Mutations in an antibody Fv modelled against a bacterial CoA-binding domain-containing protein

The target is a bacterial CoA-binding domain-containing protein, possibly a single domain of it. The site consists mostly of loops, bordered by helical residues and a strand.

Target sequence: MVALLDRPDTVVAVVGATDHPAKYGGIIYRDLRAKGVTVRAVNPYRDTVAGDPCWRSLADLPEPPTIVNIVVPPTRTLAVLEECSRLGLKAVWIQPGAADDAVHRYLDESDLTALVDACIMVPHLTRTPGNG

Starting Fv: VH: EVQLVESGAEVKKPGSSVKVSCKASGGTFSRYAISWVRQAPGQGLEWMGRILPILDTARYAQKFQGRVTITADESTSTAYMELSSLRSEDTAVYYCARSLSPTRMTYLGYWGQGTTVTVSS VL: QSALTQPASVSGSLGQSVTISCTGTSSDVGDLRYVSWYQQHPGKAPNLMIYDSNRASGVSNRFSGSKSGNTASLTISGLQAEDEADYYCSSGLPFGLAVFGGGTKLTVL

Computed backbone of the complex, before any changes:
Amino acid sequence: MVALLDRPDTVVAVVGATDHPAKYGGIIYRDLRAKGVTVRAVNPYRDTVAGDPCWRSLADLPEPPTIVNIVVPPTRTLAVLEECSRLGLKAVWIQPGAADDAVHRYLDESDLTALVDACIMVPHLTRTPGNG
Amino acid sequence: EVQLVESGAEVKKPGSSVKVSCKASGGTFSRYAISWVRQAPGQGLEWMGRILPILDTARYAQKFQGRVTITADESTSTAYMELSSLRSEDTAVYYCARSLSPTRMTYLGYWGQGTTVTVSS
Amino acid sequence: QSALTQPASVSGSLGQSVTISCTGTSSDVGDLRYVSWYQQHPGKAPNLMIYDSNRASGVSNRFSGSKSGNTASLTISGLQAEDEADYYCSSGLPFGLAVFGGGTKLTVL
Repeated sequence: MVALLDRPDTVVAVVGATDHPAKYGGIIYRDLRAKGVTVRAVNPYRDTVAGDPCWRSLADLPEPPTIVNIVVPPTRTLAVLEECSRLGLKAVWIQPGAADDAVHRYLDESDLTALVDACIMVPHLTRTPGNG
Repeated sequence: EVQLVESGAEVKKPGSSVKVSCKASGGTFSRYAISWVRQAPGQGLEWMGRILPILDTARYAQKFQGRVTITADESTSTAYMELSSLRSEDTAVYYCARSLSPTRMTYLGYWGQGTTVTVSS
Repeated sequence: QSALTQPASVSGSLGQSVTISCTGTSSDVGDLRYVSWYQQHPGKAPNLMIYDSNRASGVSNRFSGSKSGNTASLTISGLQAEDEADYYCSSGLPFGLAVFGGGTKLTVL
């Protein structure tokens, strides 16, 4: 998962992205963008995040993301995972506090590659900031 | 009012390439997808692909993968569609269309006048 | 693979109503997301008439769109001579792709 994040062609969809300065969905979005990661904002309640377009769902994105980063409450995480399965999106990165027992059960029965209870901001990336 | 003006008609030989332009005016260019749709004589509409200029992300129908390239130049508000390895069955009218919405890219709200491309030996 | 099926033709008399169907025929388009309808007169570019259940700007309230399951419908009431045209449905596919139906020729009798 970490090696995938470090690839220059990786696209990360941040599900739960926002402009709220104290919310992790906003902190993560800006952090990844600053590191030169290609990021896309997904939030059904917003038109923009950090001045970038924000899409209502994963299916609405202009391209399939490489990694789906999930930054929503556990009750919404399950629906996001089900959408990943329908769309053929295989790599999911679930932030701390975004998973519960139902989420874990779904992952166990799925073909998703999941990193759970880990923050996507922690890994050091070796790629050059830029065309992000 | 949004307007899309396409380049003029072209006659091409099999095996060559064609590049059609689509100049947008009367609105913001970069945030709206530009799609390309063709129509062979007496046939229906066929979606080819689109670009979202602000993200420089182009995607294509599977049928055209490897033969079509869609690009955009934000400084001139112009999108381009290049189709290579032309065959007689590529004879069609080629339309550009702009999305109605920045994030719902498949509602084709505004259309160019169409460019006739004829492929004949 | 044909993803959307429309009847090849429909007809109706002046003042009557007609309905044109658009059915998703594969699992990839069975949900019919972001359906839109286009009218095309001979020699002209298509015009957006309906997106989802909304009429495009300037479109008569005689035109309406609906969806049930894997079938979308365009209904034209109070048929007029200028309604004679070709009609296409389109469905969005994930990640900003799209597909058109084969088209329906409407004849006004």

Binder residues carry the prefix H: (heavy chain) or L: (light chain), and target residues have none. Numbering runs sequentially along each chain. All structures and effects on binding are computed predictions, and none has been measured.

In the starting model, H:R50, H:L52 and H:M105 gather around P62, while H:L55 and H:T103 rest against W55. The light chain meets D60 through L:Y34 and reaches L87 through CDR-L3. Each round mutates the running best, initially this design, and is compared with it.

1. H:R59N + L:P94E + L:F95T gives a large predicted loss. Beforehand, H:R59 lies against E63, L:P94 against L87, and L:F95 across L61, E63, P64, P65, L87 and L89. The variant cannot be placed reliably on the target. Polar replacements probably suit this largely nonpolar patch poorly, although their separate effects are unknown.

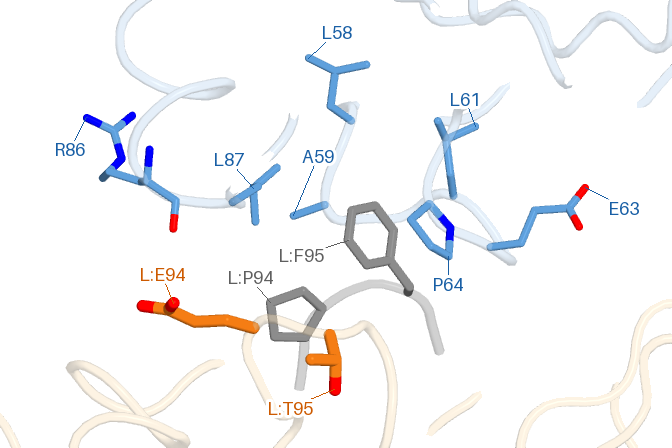
L:F95T and L:P94E overlaid on the earlier pose near A59, P64 and L87, with old side chains gray, new ones orange and target residues blue. Dashes in these pictures mark polar contacts in a single prediction; a bond that most other predictions lack is treated as absent in the text.

2. H:T57P, in CDR-H2, leaves predicted binding about the same and is not kept. Threonine only grazes R40, P62 and E63, and proline grazes the latter two. H:L55 gains contact with P62, while packing is lost between H:R50 and P62 and between L:F95 and P65. The position may tolerate change because it is peripheral.

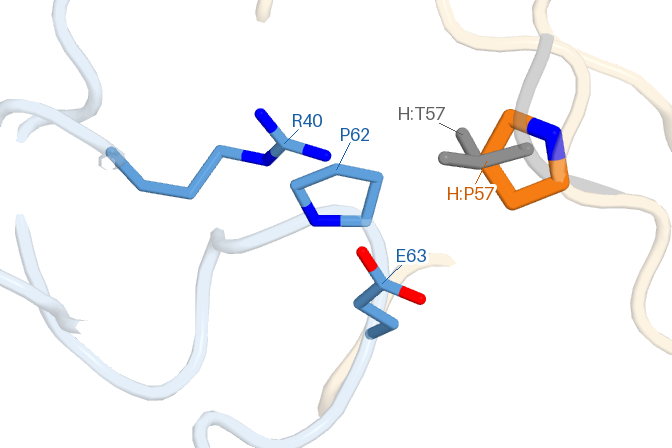
H:T57P beside R40, P62 and E63.

3. For L:F95I, the predicted effect is strongly negative. The phenylalanine in CDR-L3 combines broad packing with a backbone hydrogen bond to A59, whereas the isoleucine variant has no dependable binding pose. Hydrophobicity alone thus seems insufficient, perhaps because a shorter, β-branched side chain cannot span the prolines and leucines that the ring covers.

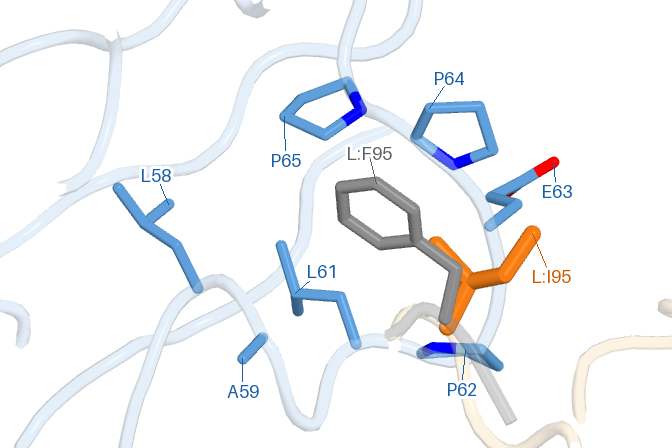
L:F95I with A59 and the loop from L61 to P65.

4. L:G96S, also in CDR-L3, produces a large predicted loss. Glycine lightly touches A59 and L61, while serine hydrogen-bonds to the backbones of A59 and D60, and H:R50 stops packing against P62. Added hydrogen bonds need not improve an interface: here they may fail to compensate for losing glycine's small size or backbone freedom.

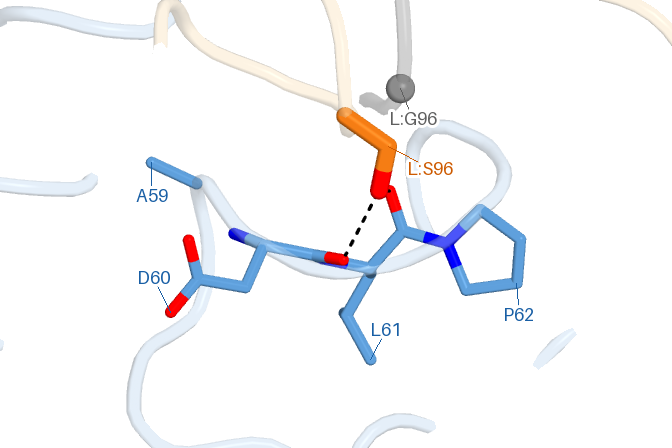
L:G96S next to A59, D60, L61 and P62.

5. H:R59W has a strongly negative predicted effect. This CDR-H2 arginine lies along E63, and with tryptophan the position of the Fv becomes uncertain. A flexible, positively charged side chain plausibly suits the neighbouring glutamate better than a bulky ring, although no salt bridge is modelled between them.

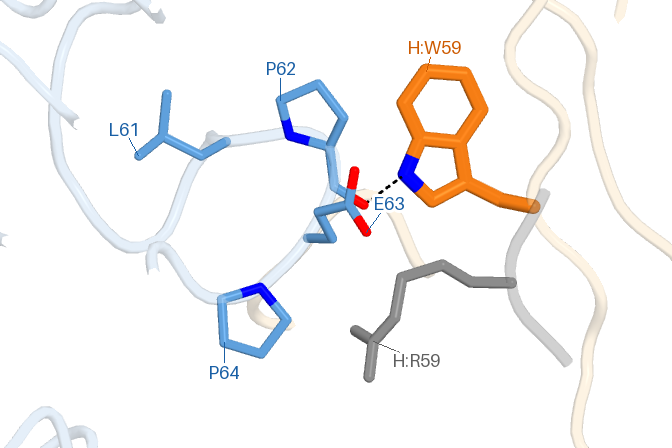
H:R59W near P62, E63 and P64.

6. A large predicted loss follows H:T103V in CDR-H3. Threonine rests against W55, but no reliable complex emerges with valine. The mutation merely exchanges a hydroxyl for a methyl group, and the contacts do not explain so large an effect.

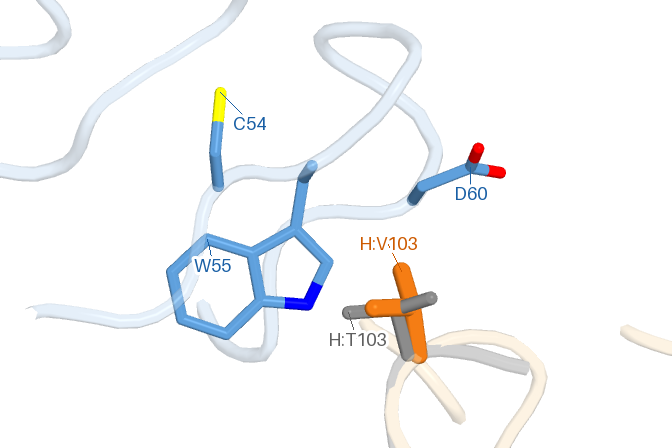
H:T103V overlaid on the earlier pose, with C54, W55 and D60.

7. L:G96E brings a large predicted loss. Where glycine skims A59 and L61, glutamate skims A59 through P62 without making a firm contact. H:L52 loses its packing with P62, and H:R104 with R56. Charge repulsion from D60 may contribute, but since neutral serine also fares badly, a preference for glycine is the simpler inference.

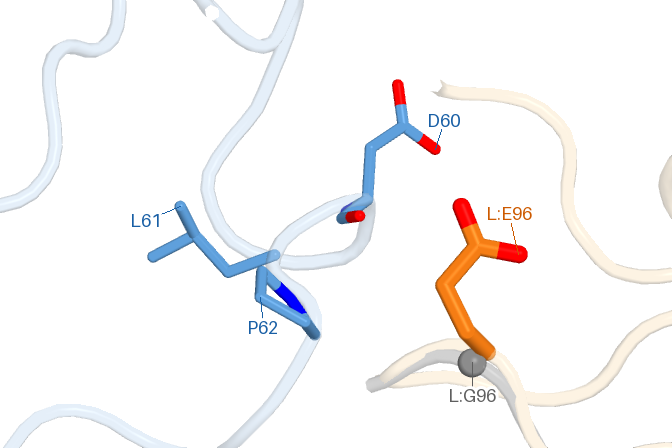
L:G96E beside D60, L61 and P62.

8. The predicted effect of L:Y34R + L:F95Y + L:G96P is strongly negative. The mutations replace the CDR-L1 tyrosine that hydrogen-bonds to D60, add a hydroxyl to the ring facing L87 and L89, and stiffen the adjacent backbone. The resulting pose is too uncertain to interpret. Losing the glycine could be enough, given rounds 4 and 7, but no mutation is isolated here.

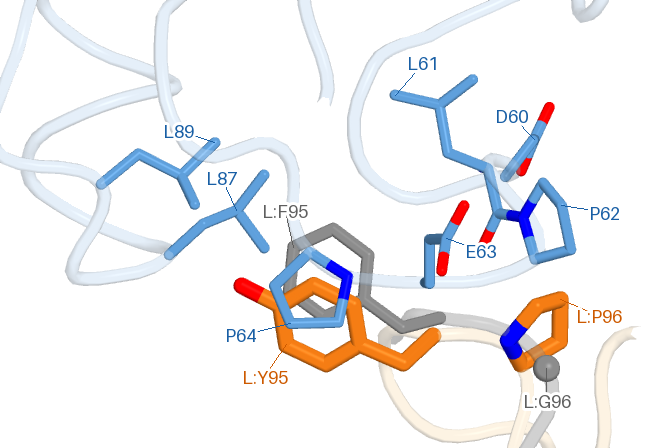
L:F95Y and L:G96P overlaid on the earlier pose near D60, P64, L87 and L89.

9. H:T57I + H:M105W + L:Y34H is predicted to be roughly neutral, so the starting design remains the running best. H:I57 turns glancing contacts with P62 and E63 into packing, and H:W105 reaches W55 as well as methionine's partner, P62. L:H34 keeps the hydrogen bond to D60 without tyrosine's packing. Meanwhile H:R50 and H:L52 lose packing with P62, and H:L55 with R40, so the changes may cancel.

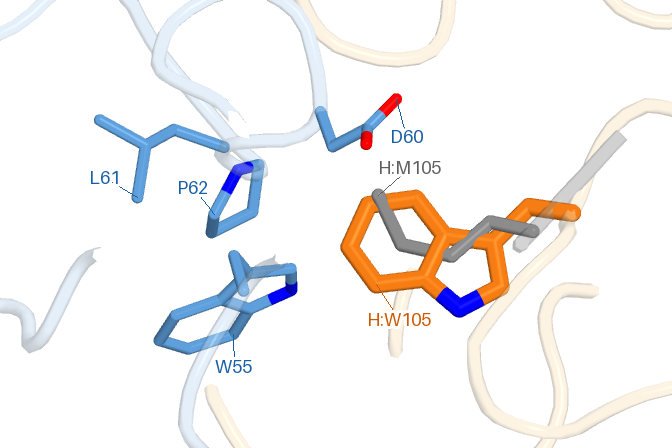
H:M105W among W55, D60, L61 and P62.

10. H:T103F yields a predicted gain and becomes the running best. Threonine's contact with W55 gives way to phenylalanine lying against R56. An aromatic face can pair well with arginine, and its greater reach may explain why it helps where the small, nonpolar valine does not.

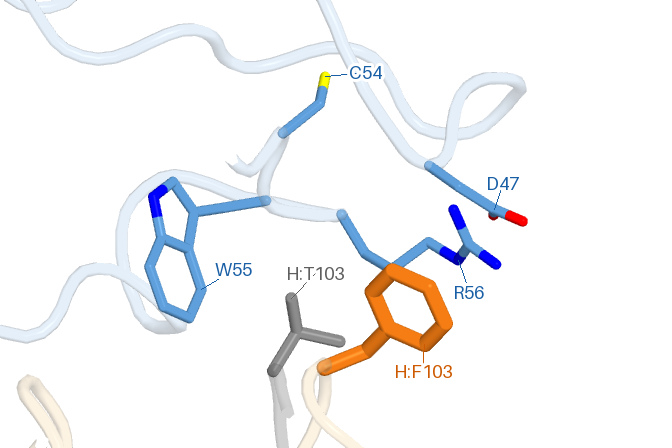
H:T103F with D47, C54, W55 and R56.

11. H:M105W, added alone, causes a large predicted loss and is discarded. Tryptophan extends methionine's P62 contact to W55 and L61, and H:L55 also meets P62. However, H:L52 loses P62 and H:F103 loses R56. The bulky indole may displace its neighbours. Its apparent tolerance in round 9 could depend on the accompanying mutations or on the smaller H:T103.

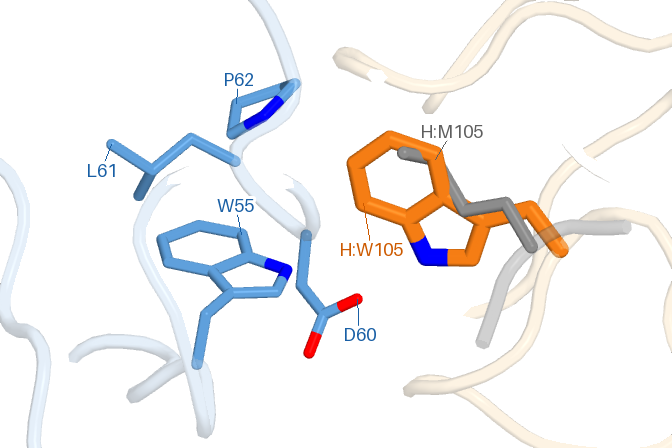
H:M105W shown with W55, D60, L61 and P62.

12. For H:S99A + H:S101G + L:D31E, the predicted effect is negative, and the set is dropped. Neither the two CDR-H3 positions nor the CDR-L1 position touches the target consistently, before or after. H:F103 nevertheless loses its contact with R56, which suggests an indirect effect on loop shape.

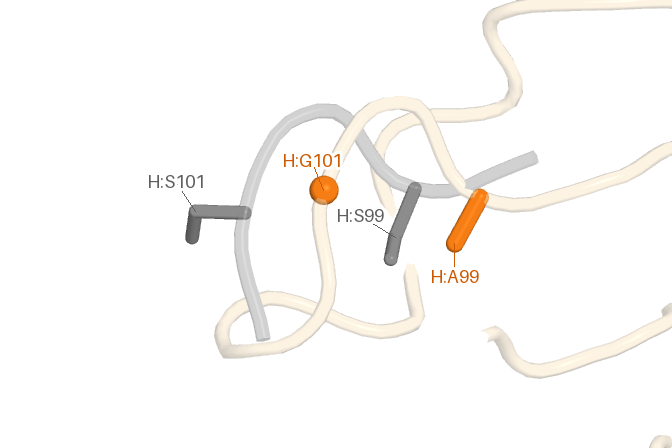
H:S99A and H:S101G, with no target residue close enough to draw.

13. H:S99G + H:S101R + L:G92A gives a predicted gain, and all three are carried forward. These CDR-H3 and CDR-L3 positions lack steady target contacts in either form. H:F103 leaves R56, settles against P53 and forms a backbone hydrogen bond to W55. H:L52 loses P62, and H:R104 loses a salt bridge to D60. CDR-H3 may adopt a more favorable shape, but no single mutation can be credited.

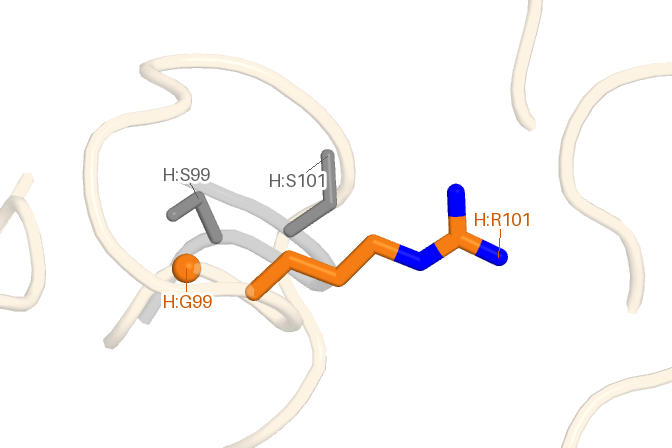
H:S101R and H:S99G, with no target residue within drawing range.

14. The predicted effect of H:M105F is positive, and it joins the running best. Phenylalanine lies against P62 as methionine does, while H:L55 loses contact with R40. With no new partner appearing, the benefit may come from fit: a flat ring suits proline, and phenylalanine supplies one with less bulk than tryptophan.

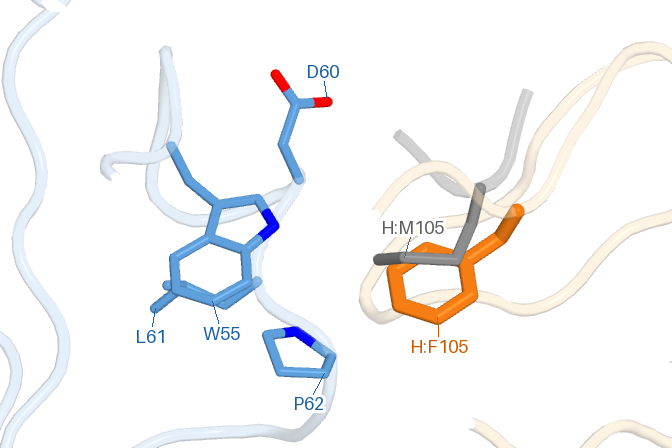
H:M105F near W55, D60, L61 and P62.

15. L:R33Y, in CDR-L1, makes little predicted difference and is not adopted. In the running best, arginine forms a salt bridge with D60, whereas tyrosine only brushes A59 and D60. The bridge appears to add little, as is common for ion pairs that compete with water.

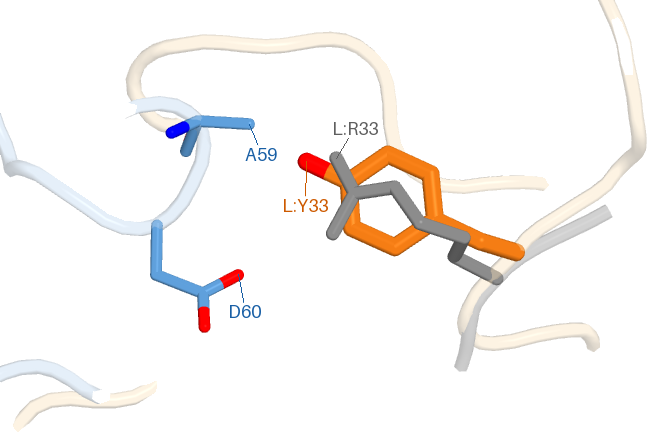
L:R33Y beside A59 and D60.

16. L:F95M results in a predicted loss, so phenylalanine stays. Methionine preserves the backbone hydrogen bond to A59 and the contacts with E63, P64, P65 and L89, but loses L87. H:L55 regains R40, and L:G96 forms a backbone hydrogen bond with L61, without making up the difference. As in round 3, the ring's breadth seems to matter.

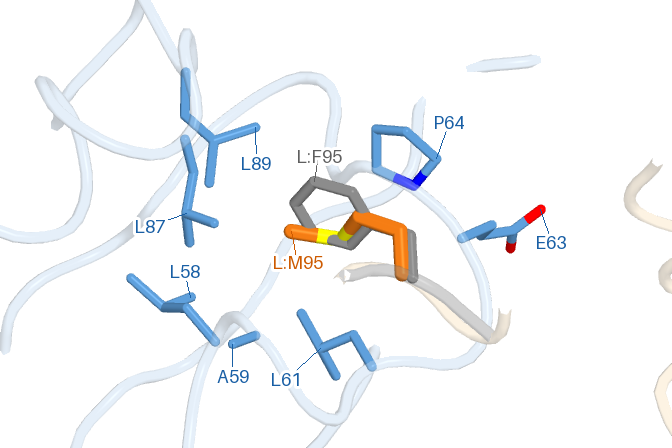
L:F95M with A59, E63, P64, L87 and L89.

17. H:R104L leaves the prediction essentially unchanged and is not kept. In the running best this CDR-H3 arginine makes only marginal contact with W55, and leucine has no consistent partner. L:G96 gains a backbone hydrogen bond with L61. Neither side chain seems to contribute much at H:104 in this arrangement.

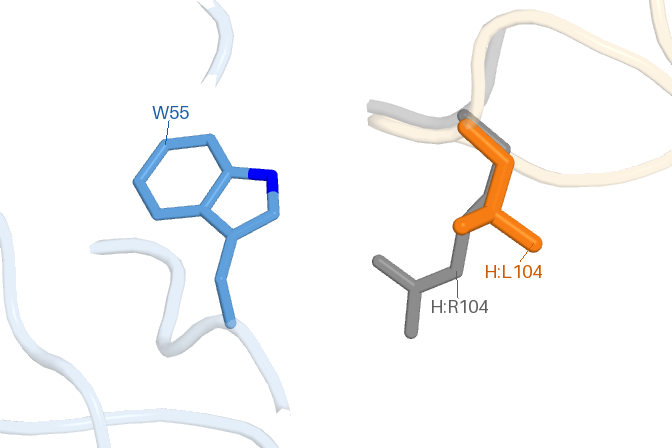
H:R104L near W55.

The overall best is the design from round 14, carrying H:S99G + H:S101R + H:T103F + H:M105F + L:G92A. It shows a large predicted gain over the start, and its interface is modelled with confidence.

Final Fv: VH: EVQLVESGAEVKKPGSSVKVSCKASGGTFSRYAISWVRQAPGQGLEWMGRILPILDTARYAQKFQGRVTITADESTSTAYMELSSLRSEDTAVYYCARGLRPFRFTYLGYWGQGTTVTVSS VL: QSALTQPASVSGSLGQSVTISCTGTSSDVGDLRYVSWYQQHPGKAPNLMIYDSNRASGVSNRFSGSKSGNTASLTISGLQAEDEADYYCSSALPFGLAVFGGGTKLTVL

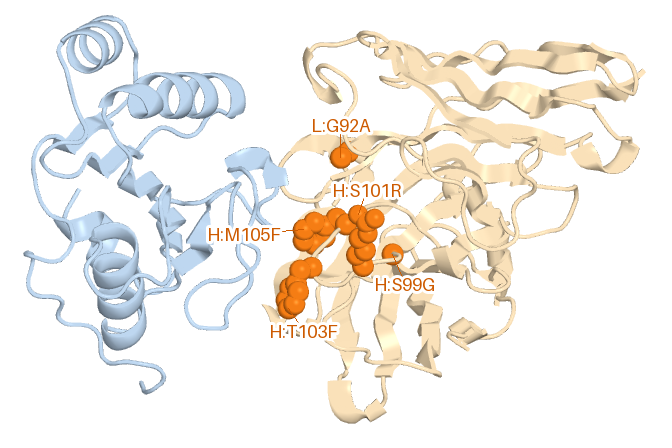
The whole final complex, with the target pale blue, the binder pale orange and side chains that differ from the start as orange spheres.

The predictions favor a binder that lays aromatic rings on this target's proline-rich surface. L:F95 covers E63, P64, P65, L87 and L89, with L:P94 beside it on A59 and L87. H:F105 rests on P62, H:F103 on P53 and W55, and the aliphatic H:L55 spans W55 and P62. Hydrogen bonds accompany this packing, from the backbone of L:F95 to A59, from H:F103 to W55, from H:R50 to the P62 backbone and from L:Y34 to D60.

The predictions also favor keeping glycine at L:96 and arginine at H:59, and taking H:G99, H:R101 and L:A92 as a set. H:57, H:104 and L:33 tolerate the replacements tried. The changes to avoid are nonaromatic residues at L:95, added side chains at L:96, valine at H:103, tryptophan at H:59, and tryptophan at H:105 alongside H:F103.